# Substitutions in a minibinder against a bacterial histidine phosphatase family protein

The target is a bacterial histidine phosphatase family protein, or possibly one domain of it.

Target sequence: MTKIILVRHGEASASWEESSDPGLSNLGINQAEECSSILLKLEDIDNFDLKSSPLKRAIETAEKLKIKLNKNLLIDPAFAEIPSPGVSLQNRQQWLKEIFNQKVDELEKPQKNWHKKIISEIKKIEKPTIIFSHFMVINTIVAHIEKNPSMVCFYPDNCSITELNKKENEIELLSLGNQLSSTIN

Starting binder: SDEEIEAEFERLQELYGKSTDPKEKIRLFDEIKELGKKATDPKLQEKFANYLDNNLPEYSMIVKYEKENQ

The two are predicted to dock like this:
Amino acid sequence: MTKIILVRHGEASASWEESSDPGLSNLGINQAEECSSILLKLEDIDNFDLKSSPLKRAIETAEKLKIKLNKNLLIDPAFAEIPSPGVSLQNRQQWLKEIFNQKVDELEKPQKNWHKKIISEIKKIEKPTIIFSHFMVINTIVAHIEKNPSMVCFYPDNCSITELNKKENEIELLSLGNQLSSTIN
Amino acid sequence: SDEEIEAEFERLQELYGKSTDPKEKIRLFDEIKELGKKATDPKLQEKFANYLDNNLPEYSMIVKYEKENQ
């Protein structure tokens, strides 16, 4: 039984000084600090490997825990957010909105290859691991486990903690991370 | 001017962040998107794109939820 933990990065900065690969906002830094404190309380935390997307916002989220544990952080490009080759900056938001409403079978080749790579890499994990990643990556993994064909199956909040268990090449969902809450019902 | 656009962007961001009304958040997000189309400075255009990207998961959830509760 191998525990795998997925963390969505903290809130990213909208500052134009960091526009191509933004780091964390002030709120994102606070979220990452709180998240690291929660993760430190995990049973057997010292045996966990730490992995991160190569994107600055994920690395900065992971840094809080990395420093506290004095461990190496492995950068794994497979856990980078969904690629958008050929999509202009101006059209990116509309393109993402369309992706959010798609099924996996409707993806174009770059996104299908990205999707397959994520699933392949998660299946290779043999040691307890925390992965700092992104909204669409976490959805890809959870939807795969749940056999849900949709690109989006839940709305993980910034620094939410989703727990998985890997057993004999089978992956099961133990708990969903906290979800975005914008509506008070 | 782009200075006026950026000032309005900051005002709308504050309103969006403070709002707890789903319909208001939808309107504000859409208003920010339309405002960004007026920007001519590439740095300001990128600032709009990053903000919209950051808030797209929340916006998408709100839109889906409002559609389902109508």
């Amino acid at each position: 039984m191998t525990k795998i933990i997925l963390v969505r990065h903290g809130e990213a900065s909208a500052s134009w000084e960091e526009s191509s690969d933004p780091g964390l906002s002030n709120l994102g830094i606070n979220q990452a600090e709180e998240c690291s404190s929660i993760l430190l309380k995990l049973e057997d935390i010292d045996n966990f490997d730490l992995k991160s997307s190569p994107l600055k916002r994920a690395i900065e989220t992971a840094e809080k825990l990395k420093i506290k544990l004095n461990k190496n952080l492995l950068i794994d490009p497979a856990f980078a957010e969904i690629p958008s080759p050929g999509v202009s900056l101006q059209n990116r938001q509309q393109w993402l909105k369309e992706i959010f409403n798609q099924k996996v079978d409707e993806l174009e080749k770059p996104q299908k290859n990205w999707h397959k790579k994520i699933i392949s890499e998660i299946k290779k994990i043999e040691k307890p691991t925390i992965i700092f990643s992104h909204f669409m990556v976490i959805n890809t993994i959870v939807a795969h486990i749940e056999k849900n064909p949709s690109m989006v199956c839940f709305y993980p909040d910034n620094c939410s903690i989703t727990e998985l268990n890997k057993k004999e090449n089978e992956i099961e969902l133990l708990s969903l991370g906290n979800q975005l809450s914008s509506t008070i019902n | 001017s782009d200075e006026e656009i950026e000032a309005e962007f900051e005002r709308l961001q504050e309103l969006y962040g403070k709002s707890t009304d789903p319909k208001e958040k939808i309107r504000l997000f859409d208003e920010i998107k339309e405002l960004g189309k007026k920007a001519t400075d590439p740095k300001l255009q990128e600032k709009f794109a990053n903000y919209l990207d950051n808030n797209l998961p929340e916006y998408s959830m709100i839109v889906k939820y409002e559609k389902e509760n109508q």

All structures and outcomes here are computed, with each substitution's effect inferred from a predicted interface rather than measured.

## Helix 3 and its neighbours on helix 2

Step 1 combines Pro22→Asn in the binder's helix 2 with Met61→Trp in helix 3, and predicted affinity decreases. Pro22 has no stable target contact, while Met61 rests against the target's Tyr155, Leu180 and Ser182. Tryptophan may be too bulky there, but the variant cannot be placed reliably and either substitution could be responsible. The starting design remains the parent.

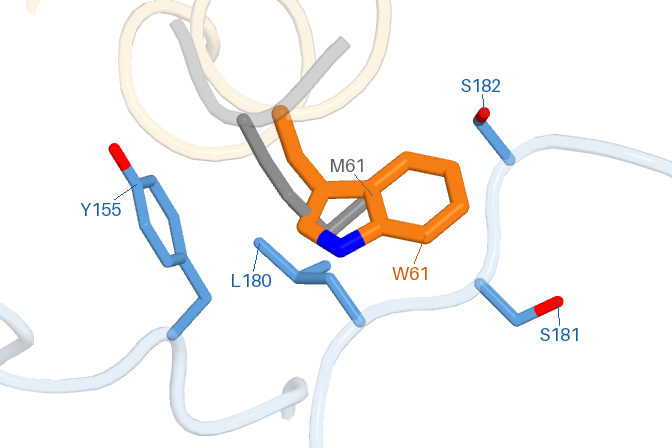
Met61→Trp, with the old side chain gray, the new one orange, and target residues Tyr155, Leu180, Ser181 and Ser182 blue. Only one of the repeated predictions is pictured each time, with dashes for its possible hydrogen bonds; the text counts only contacts that most of the models share.

Step 2 tries Asn50→Asp and Ile62→Gln, both in helix 3. Predicted binding is greatly reduced, with no dependable binding mode. Ile62 makes no regular contact, but Asn50 hydrogen-bonds to the backbone of target Ser19. Aspartate adds a charge and lacks the amide's hydrogen-bond donor, which could explain the loss.

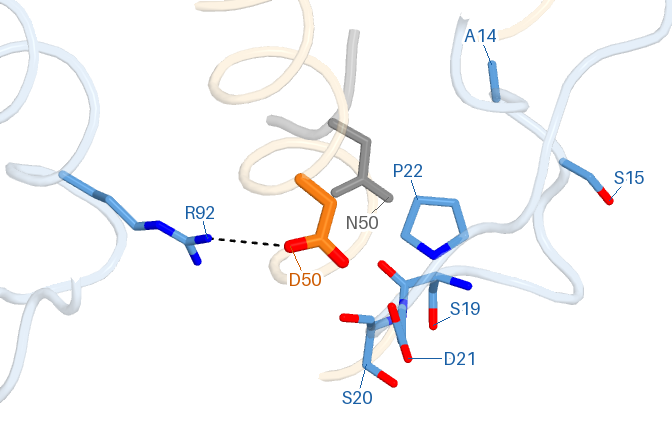
Asn50→Asp near target Ser19, Ser20, Asp21 and Arg92.

In step 3, Glu46→Asp with Leu52→Phe is predicted to be very harmful. In the parent, these helix 3 residues touch target Ser19 and Gln93, respectively. Shortening one and enlarging the other may spoil the fit, though the variant's placement is too uncertain to tell.

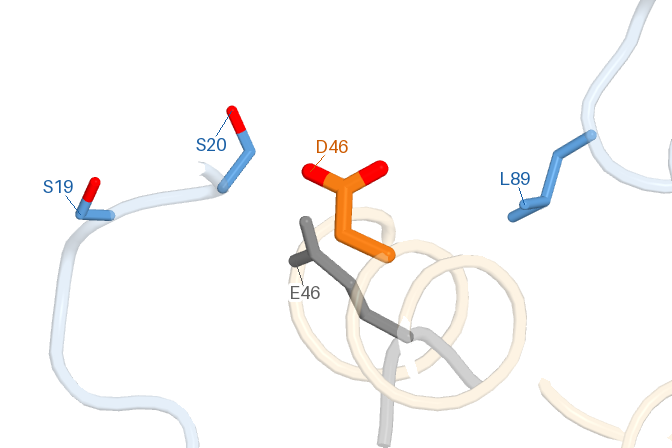
Glu46→Asp beside target Ser19, Ser20 and Leu89.

Step 4 pairs Glu46→Asp with Phe29→Asp, and predicted affinity falls sharply, leaving no trustworthy pose. Phe29 reaches from helix 2 to target Gln93, and a small carboxylate is a poor replacement for an aromatic surface. Since Glu46→Asp also appears in the previous step, it remains a suspect too.

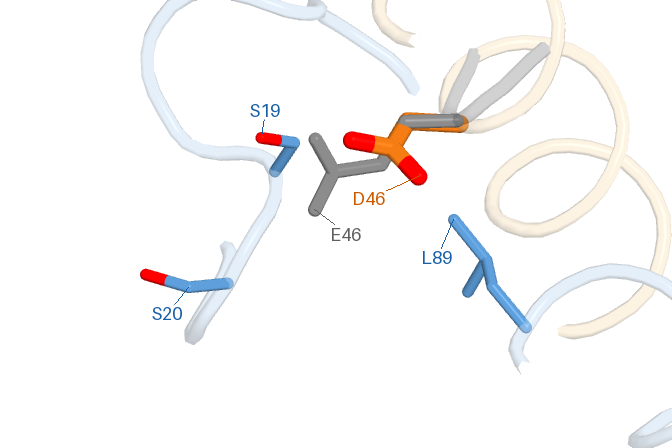
Glu46→Asp, overlaid on the parent's pose, near target Ser19, Ser20 and Leu89.

Step 5 makes Phe29→Ser alone, and predicted binding is reduced. The ring that lies against target Gln93 is gone, and the binder's position becomes uncertain. This suggests that position 29 needs nonpolar bulk, either for that contact or to support the binder's own helices.

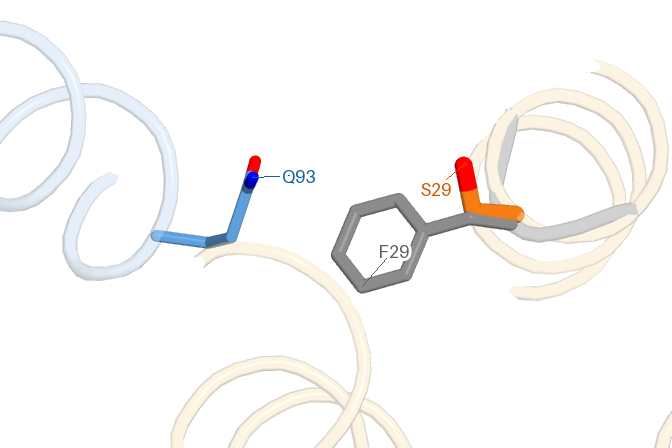
Phe29→Ser, superimposed on the parent's pose, with target Gln93.

## Around target Phe100, Lys97 and Tyr155

Step 6 introduces Ser60→Met in helix 3, and predicted affinity increases. Serine touches only target Phe100, whereas methionine reaches Lys97 as well. Its flexible, nonpolar chain probably suits both the aromatic ring and the lysine's hydrocarbon stem. Binder Tyr65 also gains a contact with target Ile184. Met60 is carried forward.

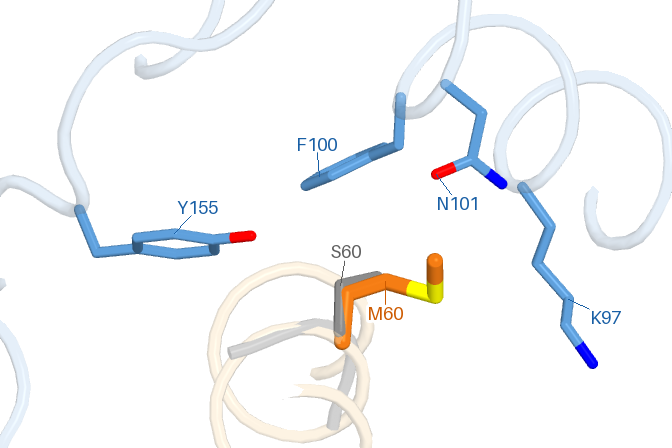
Ser60→Met among target Lys97, Phe100, Asn101 and Tyr155.

Step 7 combines Tyr51→Ile and Leu56→Val, which is predicted to be very harmful. Tyr51 has no consistent contact in this parent, but Leu56 sits against target Leu96, Lys97 and Phe100. Valine has less reach, and both replacements are β-branched, which tends to weaken a helix. Without a credible pose, these explanations remain tentative.

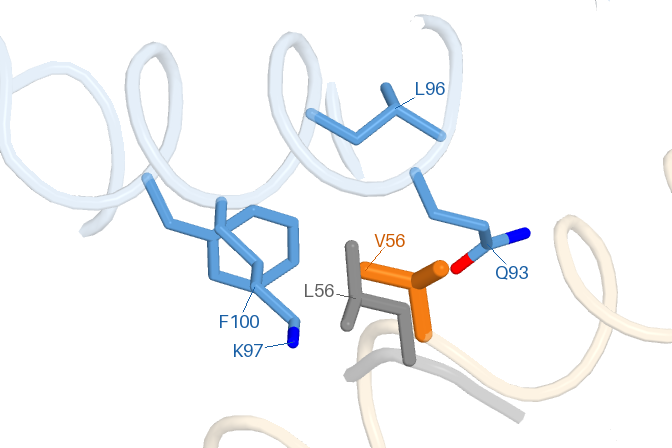
Leu56→Val facing target Gln93, Leu96, Lys97 and Phe100.

With Lys33→Asp and Met61→Phe in step 8, predicted binding is improved. Lys33, on helix 2, holds a positive charge near target Lys97. Aspartate presumably relieves that repulsion, although it only grazes Gln93 and Lys97. Phe61 covers the same target residues as methionine: Tyr155, Leu180, Ser181 and Ser182. Neither substitution is tested alone, and both enter the parent.

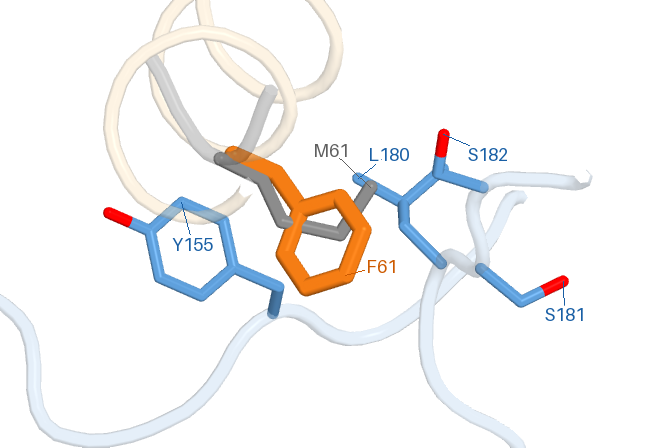
Met61→Phe against target Tyr155, Leu180, Ser181 and Ser182.

## Helix 1 and the flanks of the interface

Step 9 places Glu10→Leu in helix 1 and is predicted to be harmless, without a clear benefit. Glutamate has no lasting contact, while leucine reaches target Trp16. Binder Leu56 gains target Gln93, but Met60 loses target Lys97, so the changes may offset one another. The parent keeps Glu10.

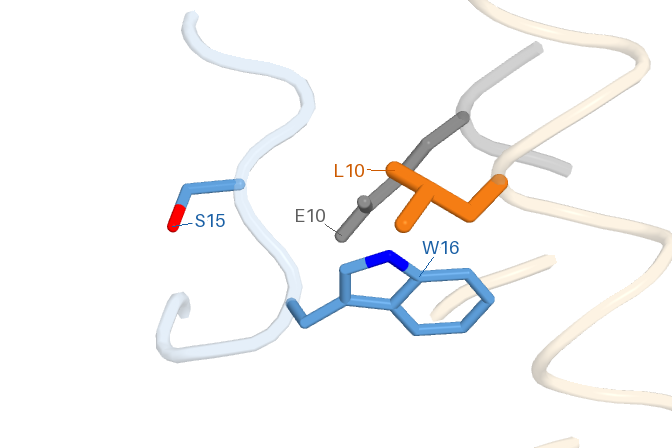
Glu10→Leu near target Ser15 and Trp16.

In step 10, Phe29→Leu and Tyr59→Leu greatly decrease predicted affinity. Leu29 scarcely reaches target Gln93, which the phenyl ring covers in the parent. On helix 3, Leu59 keeps tyrosine's contact with target Lys97 and adds Gln93. The binder shifts, picking up contacts with target Trp16 and Leu89 while its Leu56 loses Lys97. One or both rings may help set the binding orientation, and the new contacts do not appear to compensate.

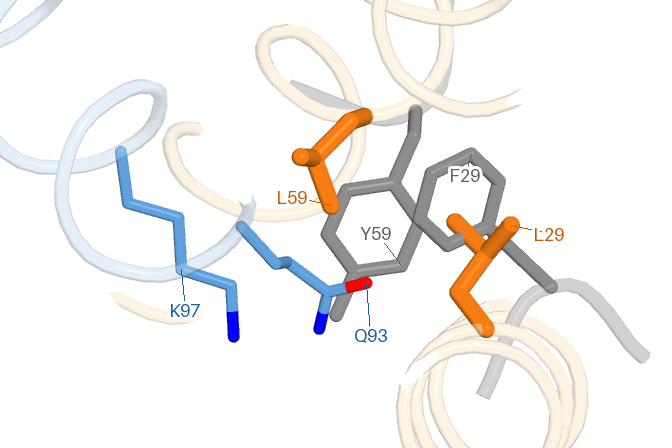
Tyr59→Leu and Phe29→Leu with target Gln93 and Lys97.

Step 11, Glu10→Asp plus Glu66→Leu, leaves predicted binding essentially unchanged. Neither position, on helix 1 or helix 3, engages the target consistently before or after, which fits the neutral result. Binder Glu46 picks up target Ser19, but the parent stays.

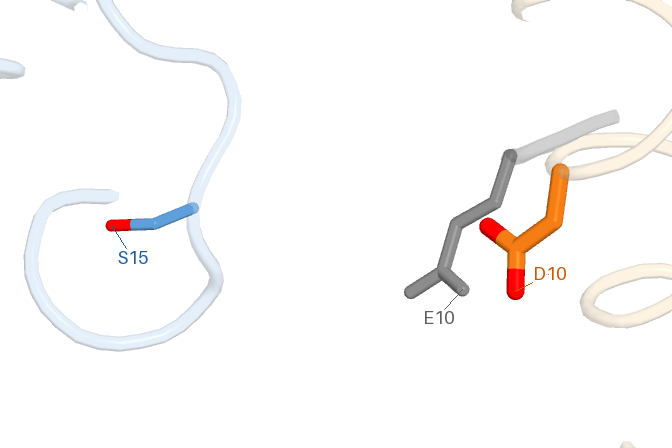
Glu10→Asp near target Ser15.

Step 12 tests Phe61→Val alone, and predicted affinity holds about level. Valine retains target Tyr155 and Ser182 but gives up Leu180 and Ser181, while binder Glu46 again meets target Ser19. The ring's broader coverage seems dispensable, though Phe61 stays in the parent.

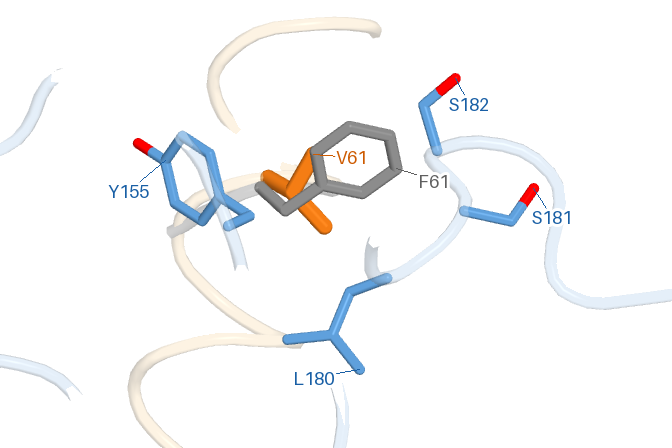
Phe61→Val beside target Tyr155, Leu180, Ser181 and Ser182.

Step 13 couples Glu10→Leu with Phe61→Ala, and the pair is predicted to be harmless. Leu10 finds no stable partner this time, and Ala61 touches only target Tyr155. Binder Met60 trades target Lys97 for Tyr155, perhaps making up for the missing ring. The parent is retained. Such tolerance at position 61 hints that Asp33 matters more in step 8, without proving it.

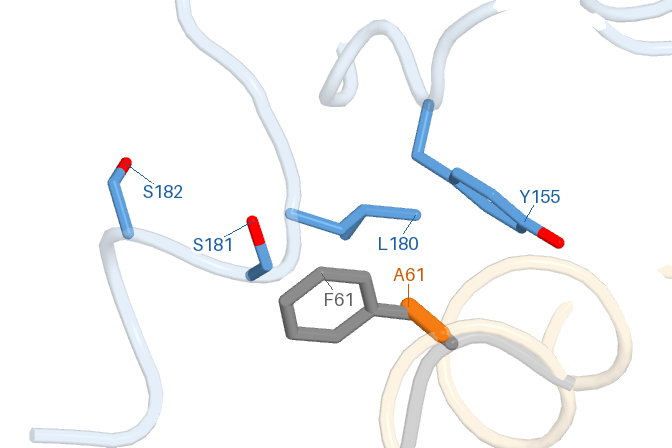
Phe61→Ala with target Tyr155, Leu180, Ser181 and Ser182.

## The target's Trp16 loop and the middle of helix 3

Step 14 brings Glu6→Arg and Ile62→Leu, which together are predicted to be helpful. Neither original residue has a steady partner. Now Arg6, on helix 1, lies against target Trp16, and Leu62 meets target Ser182. Arginine suits an aromatic face and may also suit this acidic loop better than glutamate does. New hydrogen bonds link binder Lys47 to the backbone of target Glu18, and binder Tyr65 to target Ser182. Both substitutions are kept, with their separate contributions unknown.

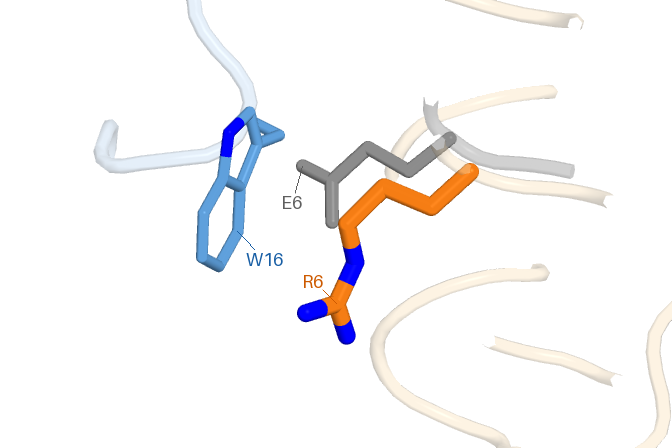
Glu6→Arg next to target Trp16.

In step 15, Gln13→Lys and Asn54→Leu increase predicted affinity. Gln13 on helix 1 only brushes target Ala14, whereas lysine hydrogen-bonds to its backbone. Leu54 keeps asparagine's contact with target Ala12 and adds Arg57, plausibly through better nonpolar packing. Binder Phe29 and Lys43 gain contacts with target Gln93 and Trp16, respectively, although contacts with target Ser20 and a hydrogen bond to Gln93 are lost. The pair joins the parent.

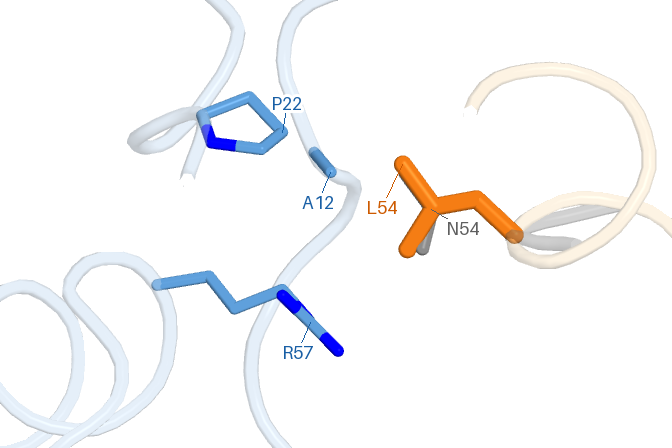
Asn54→Leu among target Ala12, Pro22 and Arg57.

Step 16 tries Arg6→Lys with Leu56→Phe, and predicted binding is about unchanged. Lys6 loses arginine's contact with target Trp16, while Phe56 keeps leucine's target partners, Leu96, Lys97 and Phe100. Binder Asp33 loses a salt bridge to target Lys97, and Asn50 a hydrogen bond to target Arg92, but new hydrogen bonds to target Gln90 and Gln93 may compensate. Neither substitution is kept.

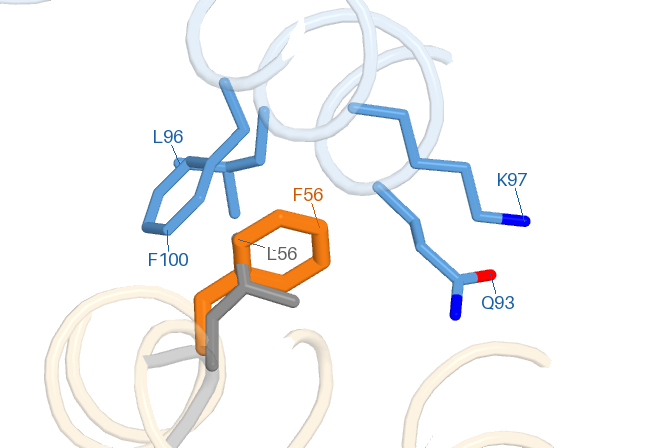
Leu56→Phe against target Gln93, Leu96, Lys97 and Phe100.

Step 17 combines Asn50→Glu and Pro57→Val, and predicted affinity drops steeply. Glu50 touches target Ser20 instead of hydrogen-bonding to Arg92. Pro57 nestles against target Phe100 and Phe135, whereas valine keeps only Phe135. Binder Arg6 and Lys43 also let go of target Trp16. Proline's compact ring may shape helix 3 to fit this surface, but the added charge at position 50 could equally be responsible.

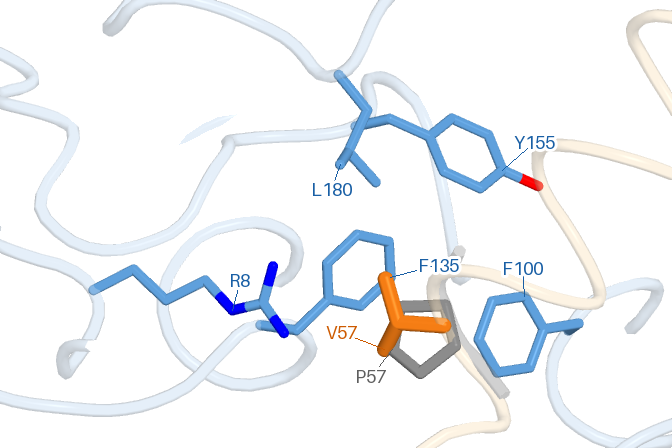
Pro57→Val near target Arg8, Phe100, Phe135 and Tyr155.

Step 18 pairs Arg6→Lys with Leu54→Ile and is predicted to be harmful. Ile54 still meets target Ala12 and Arg57 and adds Pro22, while binder positions 6 and 43 lose target Trp16. The same Trp16 losses are tolerated in step 16, so β-branching at position 54 may contribute, or the compensation may be missing here. The parent stands.

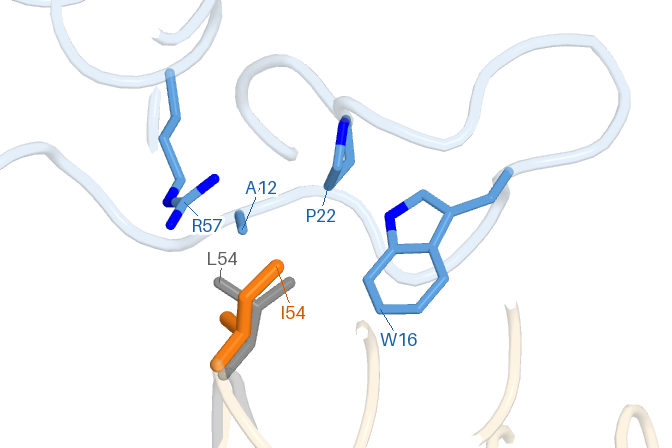
Leu54→Ile with target Ala12, Trp16, Pro22 and Arg57.

## The interface as a whole

The best design comes from step 15, with predicted binding greatly improved over the start. It carries Glu6→Arg, Gln13→Lys, Lys33→Asp, Asn54→Leu, Ser60→Met, Met61→Phe and Ile62→Leu.

Its sequence: SDEEIRAEFERLKELYGKSTDPKEKIRLFDEIDELGKKATDPKLQEKFANYLDLNLPEYMFLVKYEKENQ

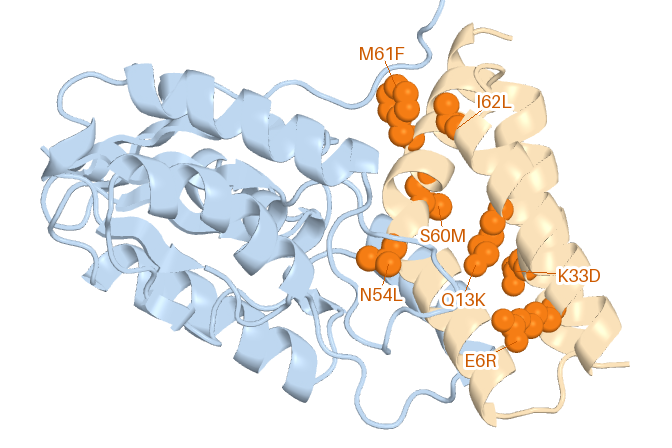
The whole final complex, with the target pale blue, the binder pale orange, and side chains that differ from the start as orange spheres.

The predictions favor a nonpolar face on the binder's helix 3. Leu56, Pro57 and Met60 gather around target Phe100, and Leu54 meets target Ala12 and Arg57. Of the retained substitutions, only Met60 shows its predicted benefit in isolation. Binder position 61 is permissive, accepting phenylalanine, valine or alanine.

Around that face, the favored binder has aromatic Phe29 against target Gln93, an acid at position 33 opposite target Lys97, and neutral Asn50 alongside acidic Asp53 at target Arg92. Its long basic residues, Arg6, Lys13 and Lys47, engage the target's Trp16 loop through packing and backbone hydrogen bonds.

The predictions disfavor shrinking Phe29. On the weaker evidence of paired substitutions, they also argue against acids at binder position 50, aspartate at 46, tryptophan at 61, and β-branched residues at 51, 54, 56 and 57.